The binder covered a patch of a bacterial putative pterin-4-alpha-carbinolamine dehydratase formed by a helix near the start of the chain and the loop that follows it. The helix presented leucine and methionine side chains, the loop offered a proline and exposed backbone groups, and a glutamate lay toward each end of the stretch.

The target sequence was: MEKHSAEKALMLMGSLNPNWRLNESATQITRRFEFADYHRTMAFVNAAAWVAHCEDHHPMMTHNYNYCEVSFWTHAIGGLSDNDFICAAKIDQVFDQQIPAEGVACAVA

The starting design, a helical minibinder of 90 residues, was: SKELEKKFKKVDLKEALRVANVGRQVIGKIIEGKADEVEKFIEESGLSKKDVKFLKDIAKKVISMSKEERKEFLKGFNHYFIVNFVEANQ

Binder helix 1 lay against target E7, helix 2 ran along the loop from target L16 to A26, and helix 5 covered target L10, M11 and P18. Each candidate was made from the baseline, meaning the best design up to that point. All structures and outcomes were computed, and none was confirmed by experiment.

The first candidate carried N78D in helix 5, where the asparagine touched target L10 and M11 and hydrogen-bonded to the L10 backbone. Relative to the baseline, the mutation weakened the predicted association. The candidate could not be placed reliably on the target. Aspartate probably brought a charge against a nonpolar surface, where nothing repaid the cost of shedding its water.

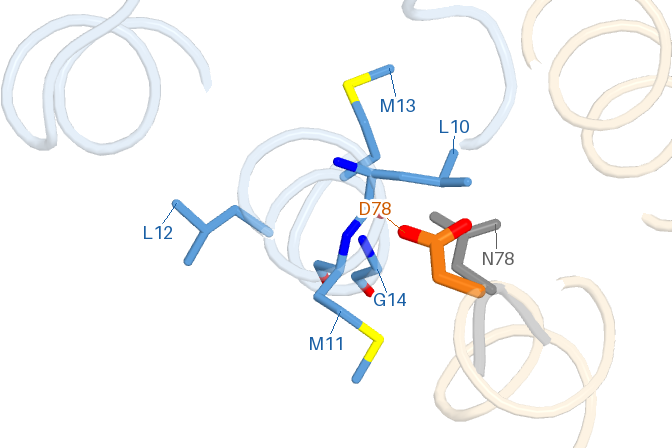
Binder N78D near target L10, M11 and G14, overlaid on the baseline pose, with the old side chain gray, the new one orange and target residues blue. The close-ups each come from a single predicted structure, whose polar contacts are dashed; the text counts only contacts that most of the models share.

In helix 2, binder R24 hydrogen-bonded to the backbone of target M13, L16 and N17 while resting against M13 and P18. The next candidate carried R24F, which was predicted to worsen binding greatly. No dependable arrangement of the complex emerged. A phenyl ring cannot donate hydrogen bonds, and it apparently offered too little packing in exchange.

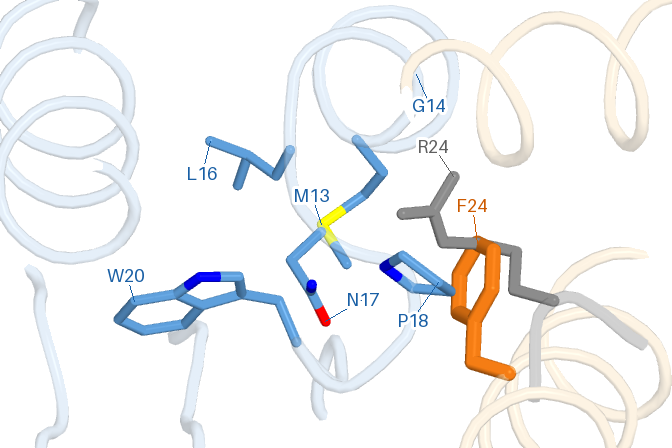
Binder R24F with target M13, L16, N17 and P18.

E5A, K9E and L17F came together. In helix 1, binder E5 lay against the like-charged target E7 and K9 had no lasting contact; in helix 2, L17 touched target L22, E24 and A26. The resulting variant was computed to be neither a stronger nor a weaker binder. A5 only grazed target E7, while F17 kept the leucine's partners and took over target A6 from binder L13. The effects may have been small or may have cancelled, and none of the mutations was retained.

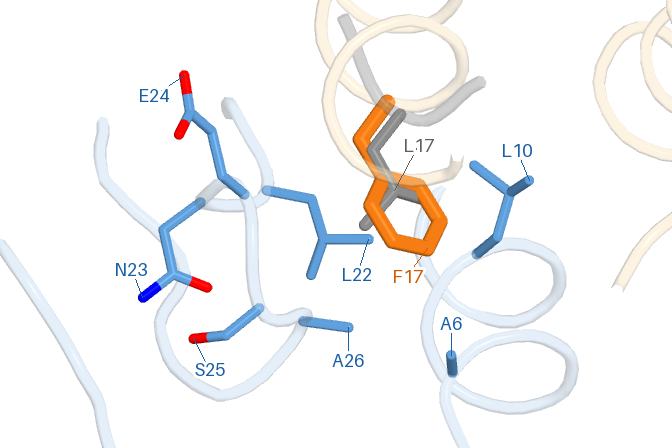
Binder L17F with target A6, L22, E24 and A26.

G28N added a side chain in helix 2, where the glycine had just brushed target P18. Relative to the baseline, it sharply weakened the modelled association, leaving the binder's position uncertain. Glycine's minimal contact may have concealed a steric role, since having no side chain can let a helix approach a loop closely.

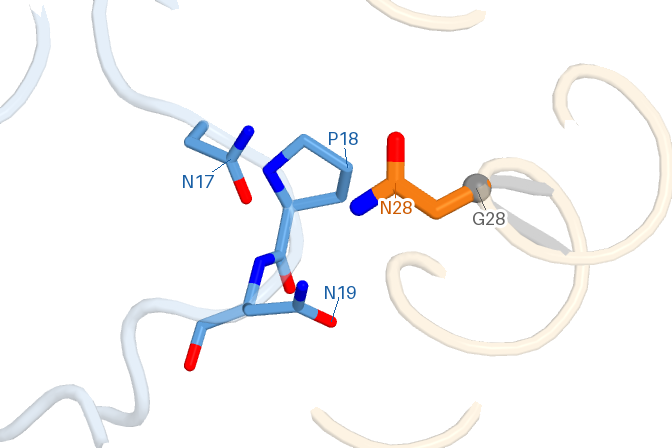
Binder G28N, overlaid on the baseline pose, with target N17, P18 and N19.

A20Q, R24V and I82Q altered helices 2 and 5. Binder A20 had touched target L10, R24 had bonded to the target backbone, and I82 had covered target L10 and M11. This combination was expected to make binding much worse, and it yielded no trustworthy complex. Both the loss of arginine's hydrogen bonds and the polar groups near target L10 were plausible causes, but their effects could not be separated.

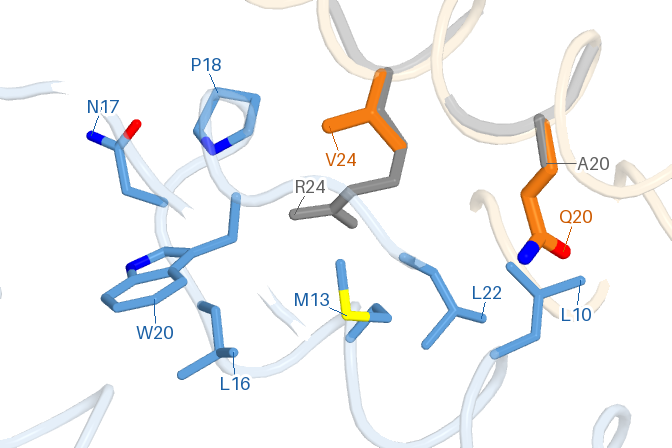
Binder R24V and A20Q, overlaid on the baseline pose, with target L10, M13 and P18.

G28K placed a long, charged side chain at the glycine beside target P18. Built from the same baseline, this variant was by far the weaker binder in the prediction, and its placement was unresolved. Lysine and asparagine differ in charge and shape, so their shared result suggested a lack of room.

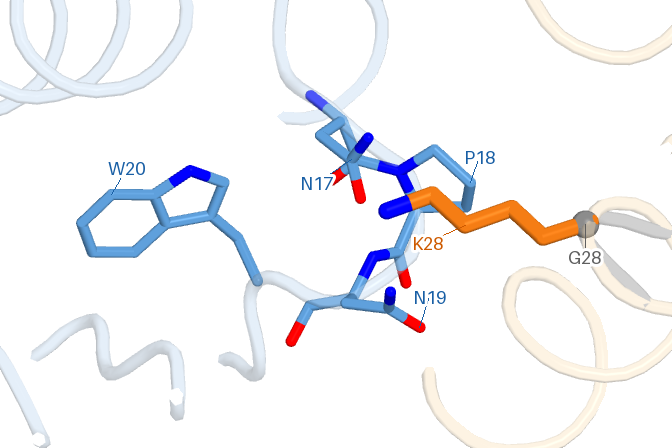
Binder G28K, overlaid on the baseline pose, with target N17, P18, N19 and W20.

E5Q neutralized the binder glutamate that lay against target E7. Relative to the baseline, it did not appreciably alter the predicted association. Q5 kept the contact, and binder F8 and L17 both reached target L10. Repulsion between the glutamates was probably a minor cost, as it often is where water screens the charges. The starting design remained the baseline.

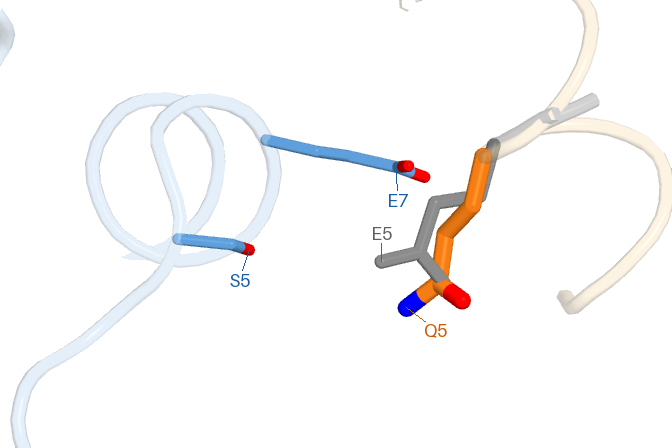
Binder E5Q with target S5 and E7.

Binder L17 sat against target L22, E24 and A26. The next candidate exchanged it for its isomer through L17I, which was predicted to improve binding greatly. I17 touched the same residues, while target L10 gained contact with binder F8 and lost its packing with A20 and F81. Isoleucine branches closer to the backbone and may have seated the helix differently, although the contacts did not explain so large a gain. This candidate became the baseline.

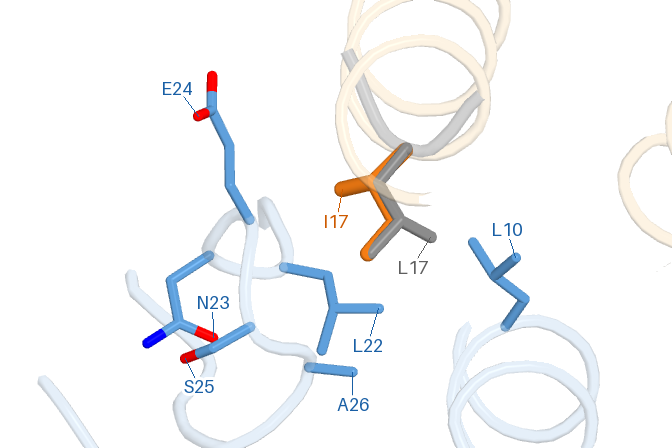
Binder L17I with target L10, L22, E24 and A26.

E5K, L13Q and K14E changed binder residues that touched target E7, A6 and E24, respectively. The variant was built on the I17 baseline and was computed to be the stronger binder. K5 stayed against target E7 without the former like-charge pairing, Q13 scarcely reached target A6, and E14 remained on target E24 despite their shared negative charge. Lysine near target E7 may have helped, but no single mutation could be credited. All three were carried forward.

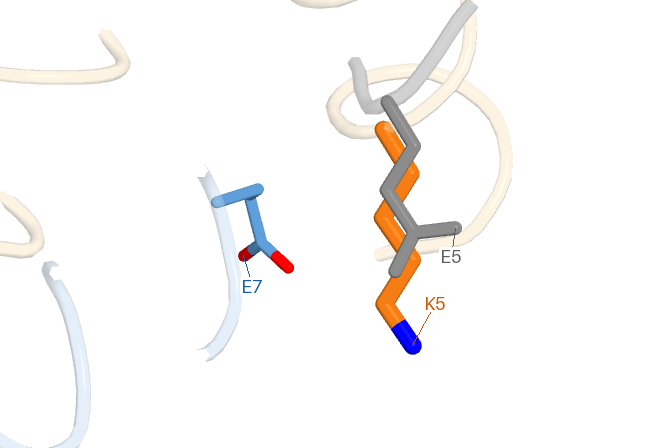
Binder E5K with target E7.

E14K restored lysine where the binder glutamate lay close to target E24. Relative to the new baseline, this left the modelled association about the same. K14 touched target E24, and binder I82 regained target L10. Charge at position 14 thus seemed to matter little, which pointed to E5K, L13Q or both as the source of the preceding gain. The baseline kept E14.

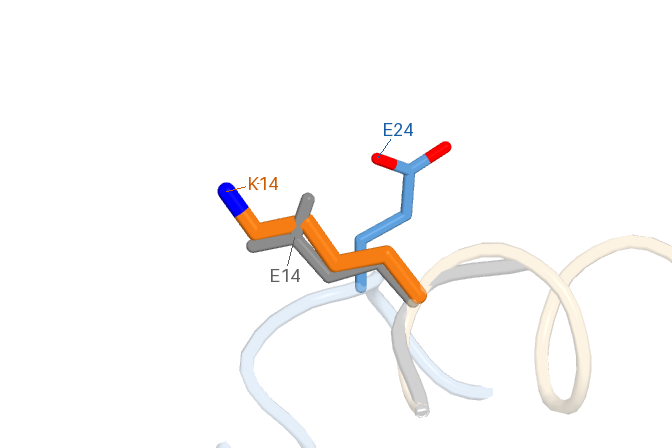
Binder E14K with target E24.

A20F, R24I and I82N replaced an alanine that now only skimmed target L10, the arginine bonded to the target backbone, and an isoleucine resting on target M11. Together they were predicted to worsen binding severely, and no reliable binding geometry was found. Crowding at position 20, lost hydrogen bonds at 24 and reduced nonpolar contact at 82 could each have contributed.

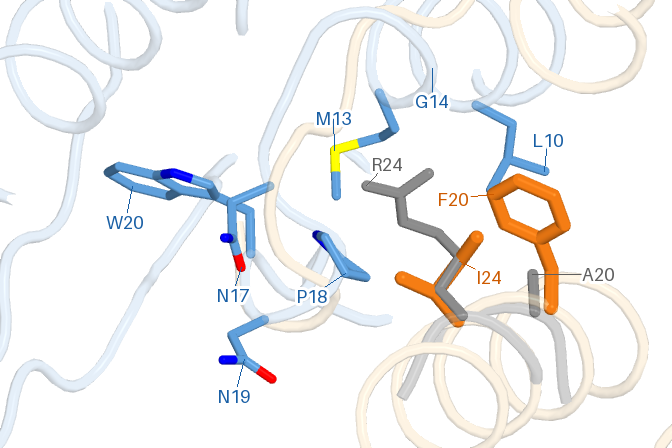
Binder R24I and A20F, overlaid on the baseline pose, with target L10, M13 and P18.

R24W put tryptophan in place of the arginine that held the backbone of target M13, L16 and N17. This variant was modelled as neither stronger nor weaker than the baseline. W24 made none of those hydrogen bonds but spread across target L10, M13, P18 and L22. Binder I82 gained target L10, and L74 lost target P18. The broad indole ring seemingly compensated through packing, as the smaller phenylalanine had not. Arginine stayed in the baseline.

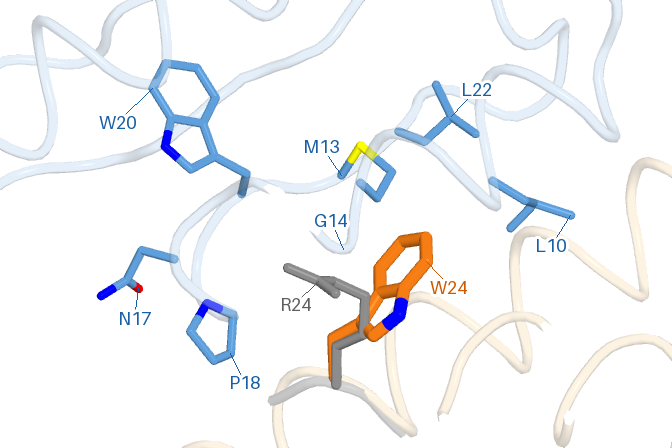
Binder R24W with target L10, M13, P18 and L22.

N21W enlarged a helix 2 residue that lay against target R21 and L22 and hydrogen-bonded to the L22 backbone. Relative to the baseline, it greatly weakened the predicted association. The binder could no longer be positioned with confidence. Tryptophan was probably too bulky for a site where a short amide met the target's main chain.

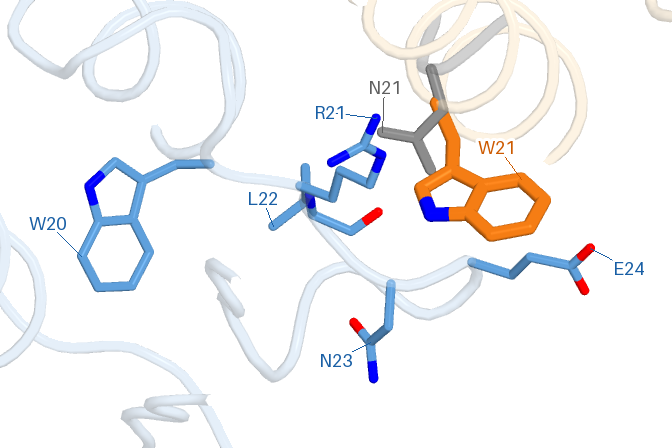
Binder N21W with target W20, R21, L22 and N23.

Binder R24 reached the target backbone by extending past M13 and P18. The next candidate shortened it and reversed its charge with R24D, which was expected to worsen binding markedly. D24 touched only target P18. Binder L74 lost its packing on target P18 and N78 its packing on L10, though Q13 gained target A6 and I17 gained L10. Aspartate evidently supplied neither arginine's hydrogen bond donors nor tryptophan's broad surface.

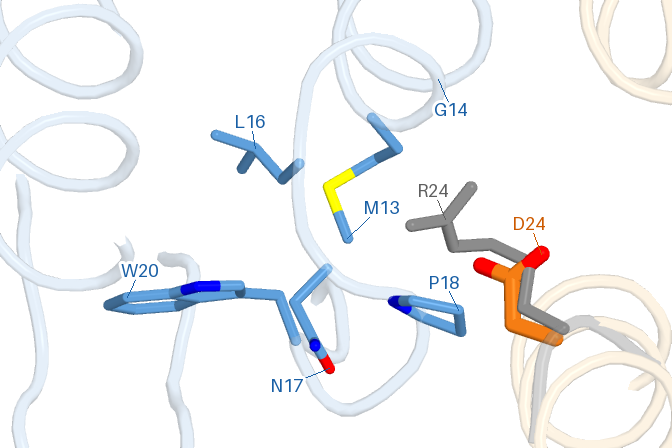
Binder R24D with target M13, L16, N17 and P18.

N21D preserved the shape of the asparagine bonded to the target L22 backbone but gave it a negative charge. The variant was computed to be a much weaker binder than the baseline. D21 still touched target R21 and bonded to the L22 backbone, but no longer packed against L22. Binder R24 lost its bonds to target M13 and L16, and F8 lost target A6. An amide both donates and accepts hydrogen bonds, whereas a carboxylate only accepts, and this difference or the charge itself may have disturbed the neighboring network.

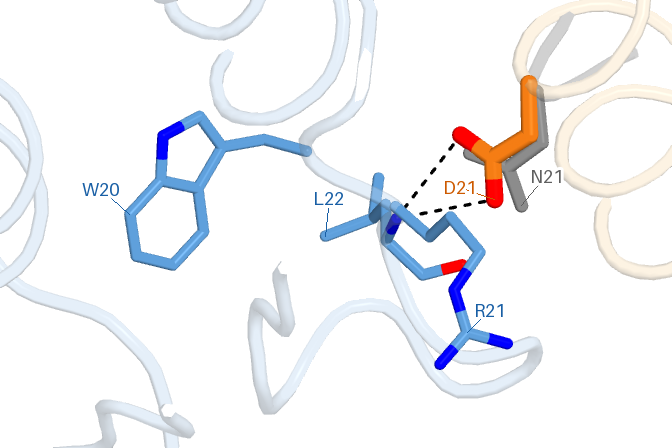
Binder N21D with target W20, R21 and L22.

R24Y introduced a ring bearing a hydroxyl where arginine had bonded to target M13, L16 and N17. Relative to the baseline, it weakened the modelled association by a wide margin. Y24 lay against target M13 and P18 and bonded to the L10 backbone instead, while binder N78 gained a bond to the target M11 backbone. These bonds to the target helix apparently could not replace arginine's hold on the loop, and tyrosine lacked tryptophan's packing against target L10 and L22.

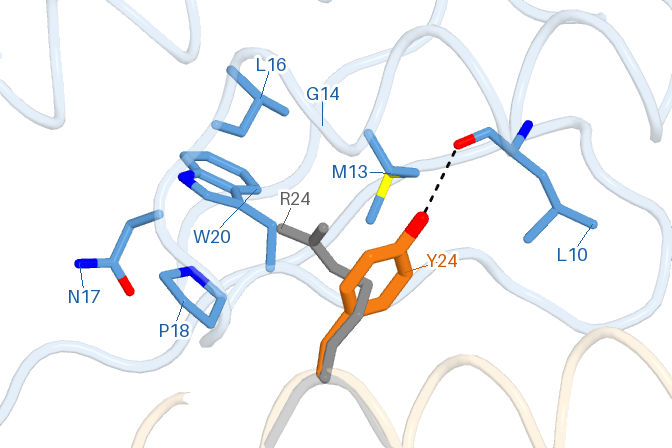
Binder R24Y with target L10, M13 and P18.

Binder Q25, in helix 2, made only glancing contact with target P18 and N19. It was mutated by Q25K, which was predicted to leave binding essentially alone. K25 met the same residues just as lightly, suggesting a position at the rim of the interface. The mutation was not kept.

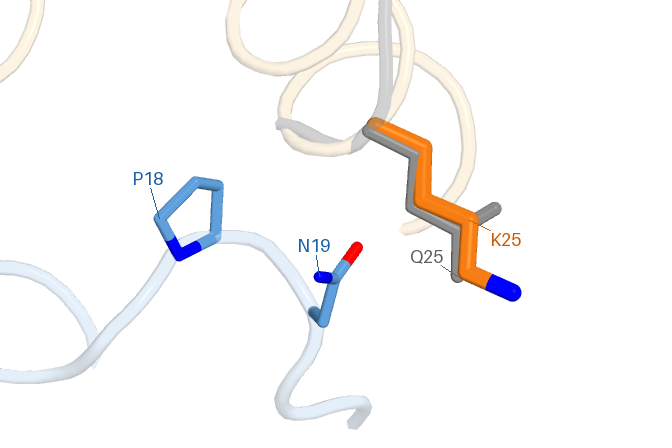
Binder Q25K with target P18 and N19.

N78A removed the helix 5 amide that touched target L10 and hydrogen-bonded to its backbone. The variant was predicted to be the stronger binder. A78 nestled against target L10 and M11. Binder A20 regained target L10, I82 shifted from target M11 to E7, and F8 lost target A6 and L10. Taken with N78D, this suggested that the site suited a small nonpolar group, and that asparagine's hydrogen bond had not repaid the cost of burying its amide. N78A joined the baseline.

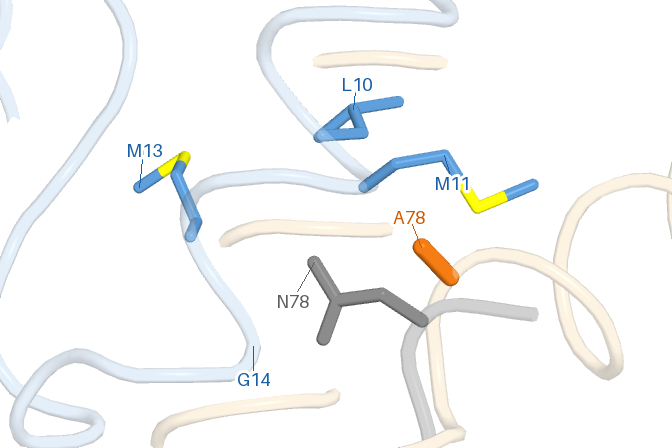
Binder N78A with target L10, M11, M13 and G14.

R18K changed the helix 2 arginine that rested on target E24 and formed a salt bridge with it. Relative to the baseline, it did not noticeably alter the computed association. K18 preserved both interactions, so either positive side chain appeared adequate. The baseline retained R18.

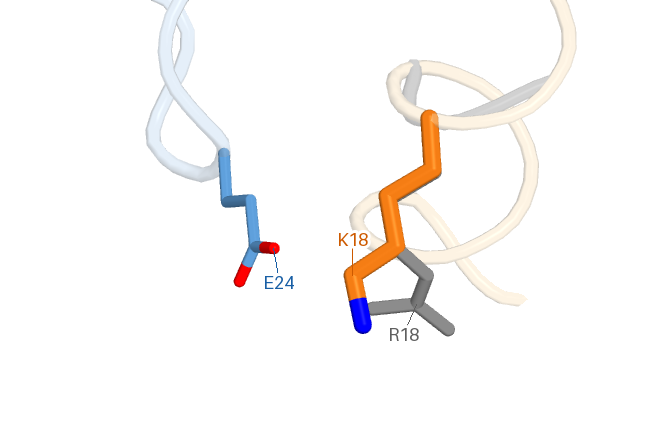
Binder R18K with target E24.

The best design overall was the N78A candidate, which also carried E5K, L13Q, K14E and L17I. Its interface was modelled with confidence, and its predicted binding was far better than that of the start.

Its sequence was: SKELKKKFKKVDQEEAIRVANVGRQVIGKIIEGKADEVEKFIEESGLSKKDVKFLKDIAKKVISMSKEERKEFLKGFAHYFIVNFVEANQ

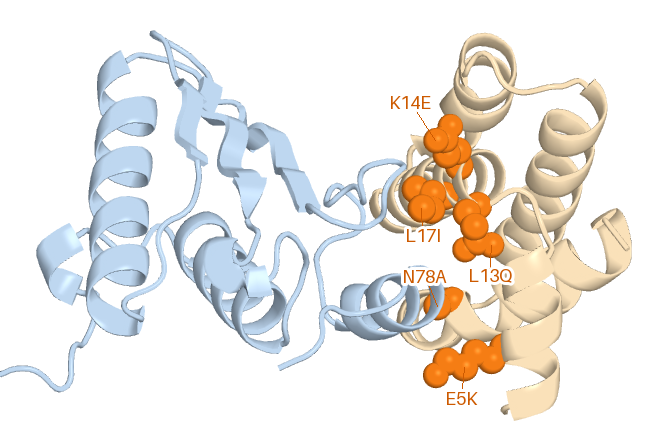
The whole final complex, with the target pale blue, the binder pale orange and side chains that differ from the start as orange spheres.

Against this target, the predictions favored a binder whose helix 2 engaged the exposed backbone. Binder N21 supplied a small neutral amide for target L22, and R24 a long hydrogen bond donor for target M13, L16 and N17; of the replacements tried at 24, only tryptophan kept pace. Around these, they favored isoleucine at 17 against target L22, E24 and A26, glycine at 28 beside target P18, and alanine at 78 against target L10 and M11. Binder F8, A20, L74, H79 and I82 added packing, though none was tested alone.

The edges were more permissive. Arginine or lysine at binder position 18 paired with target E24, positions 14 and 25 tolerated a change of charge, and K5 and Q13 were favored only as part of a combination. The predictions argued against aspartate at binder positions 21, 24 and 78, bulk at 21, phenylalanine or tyrosine at 24, and a sizable side chain at 28.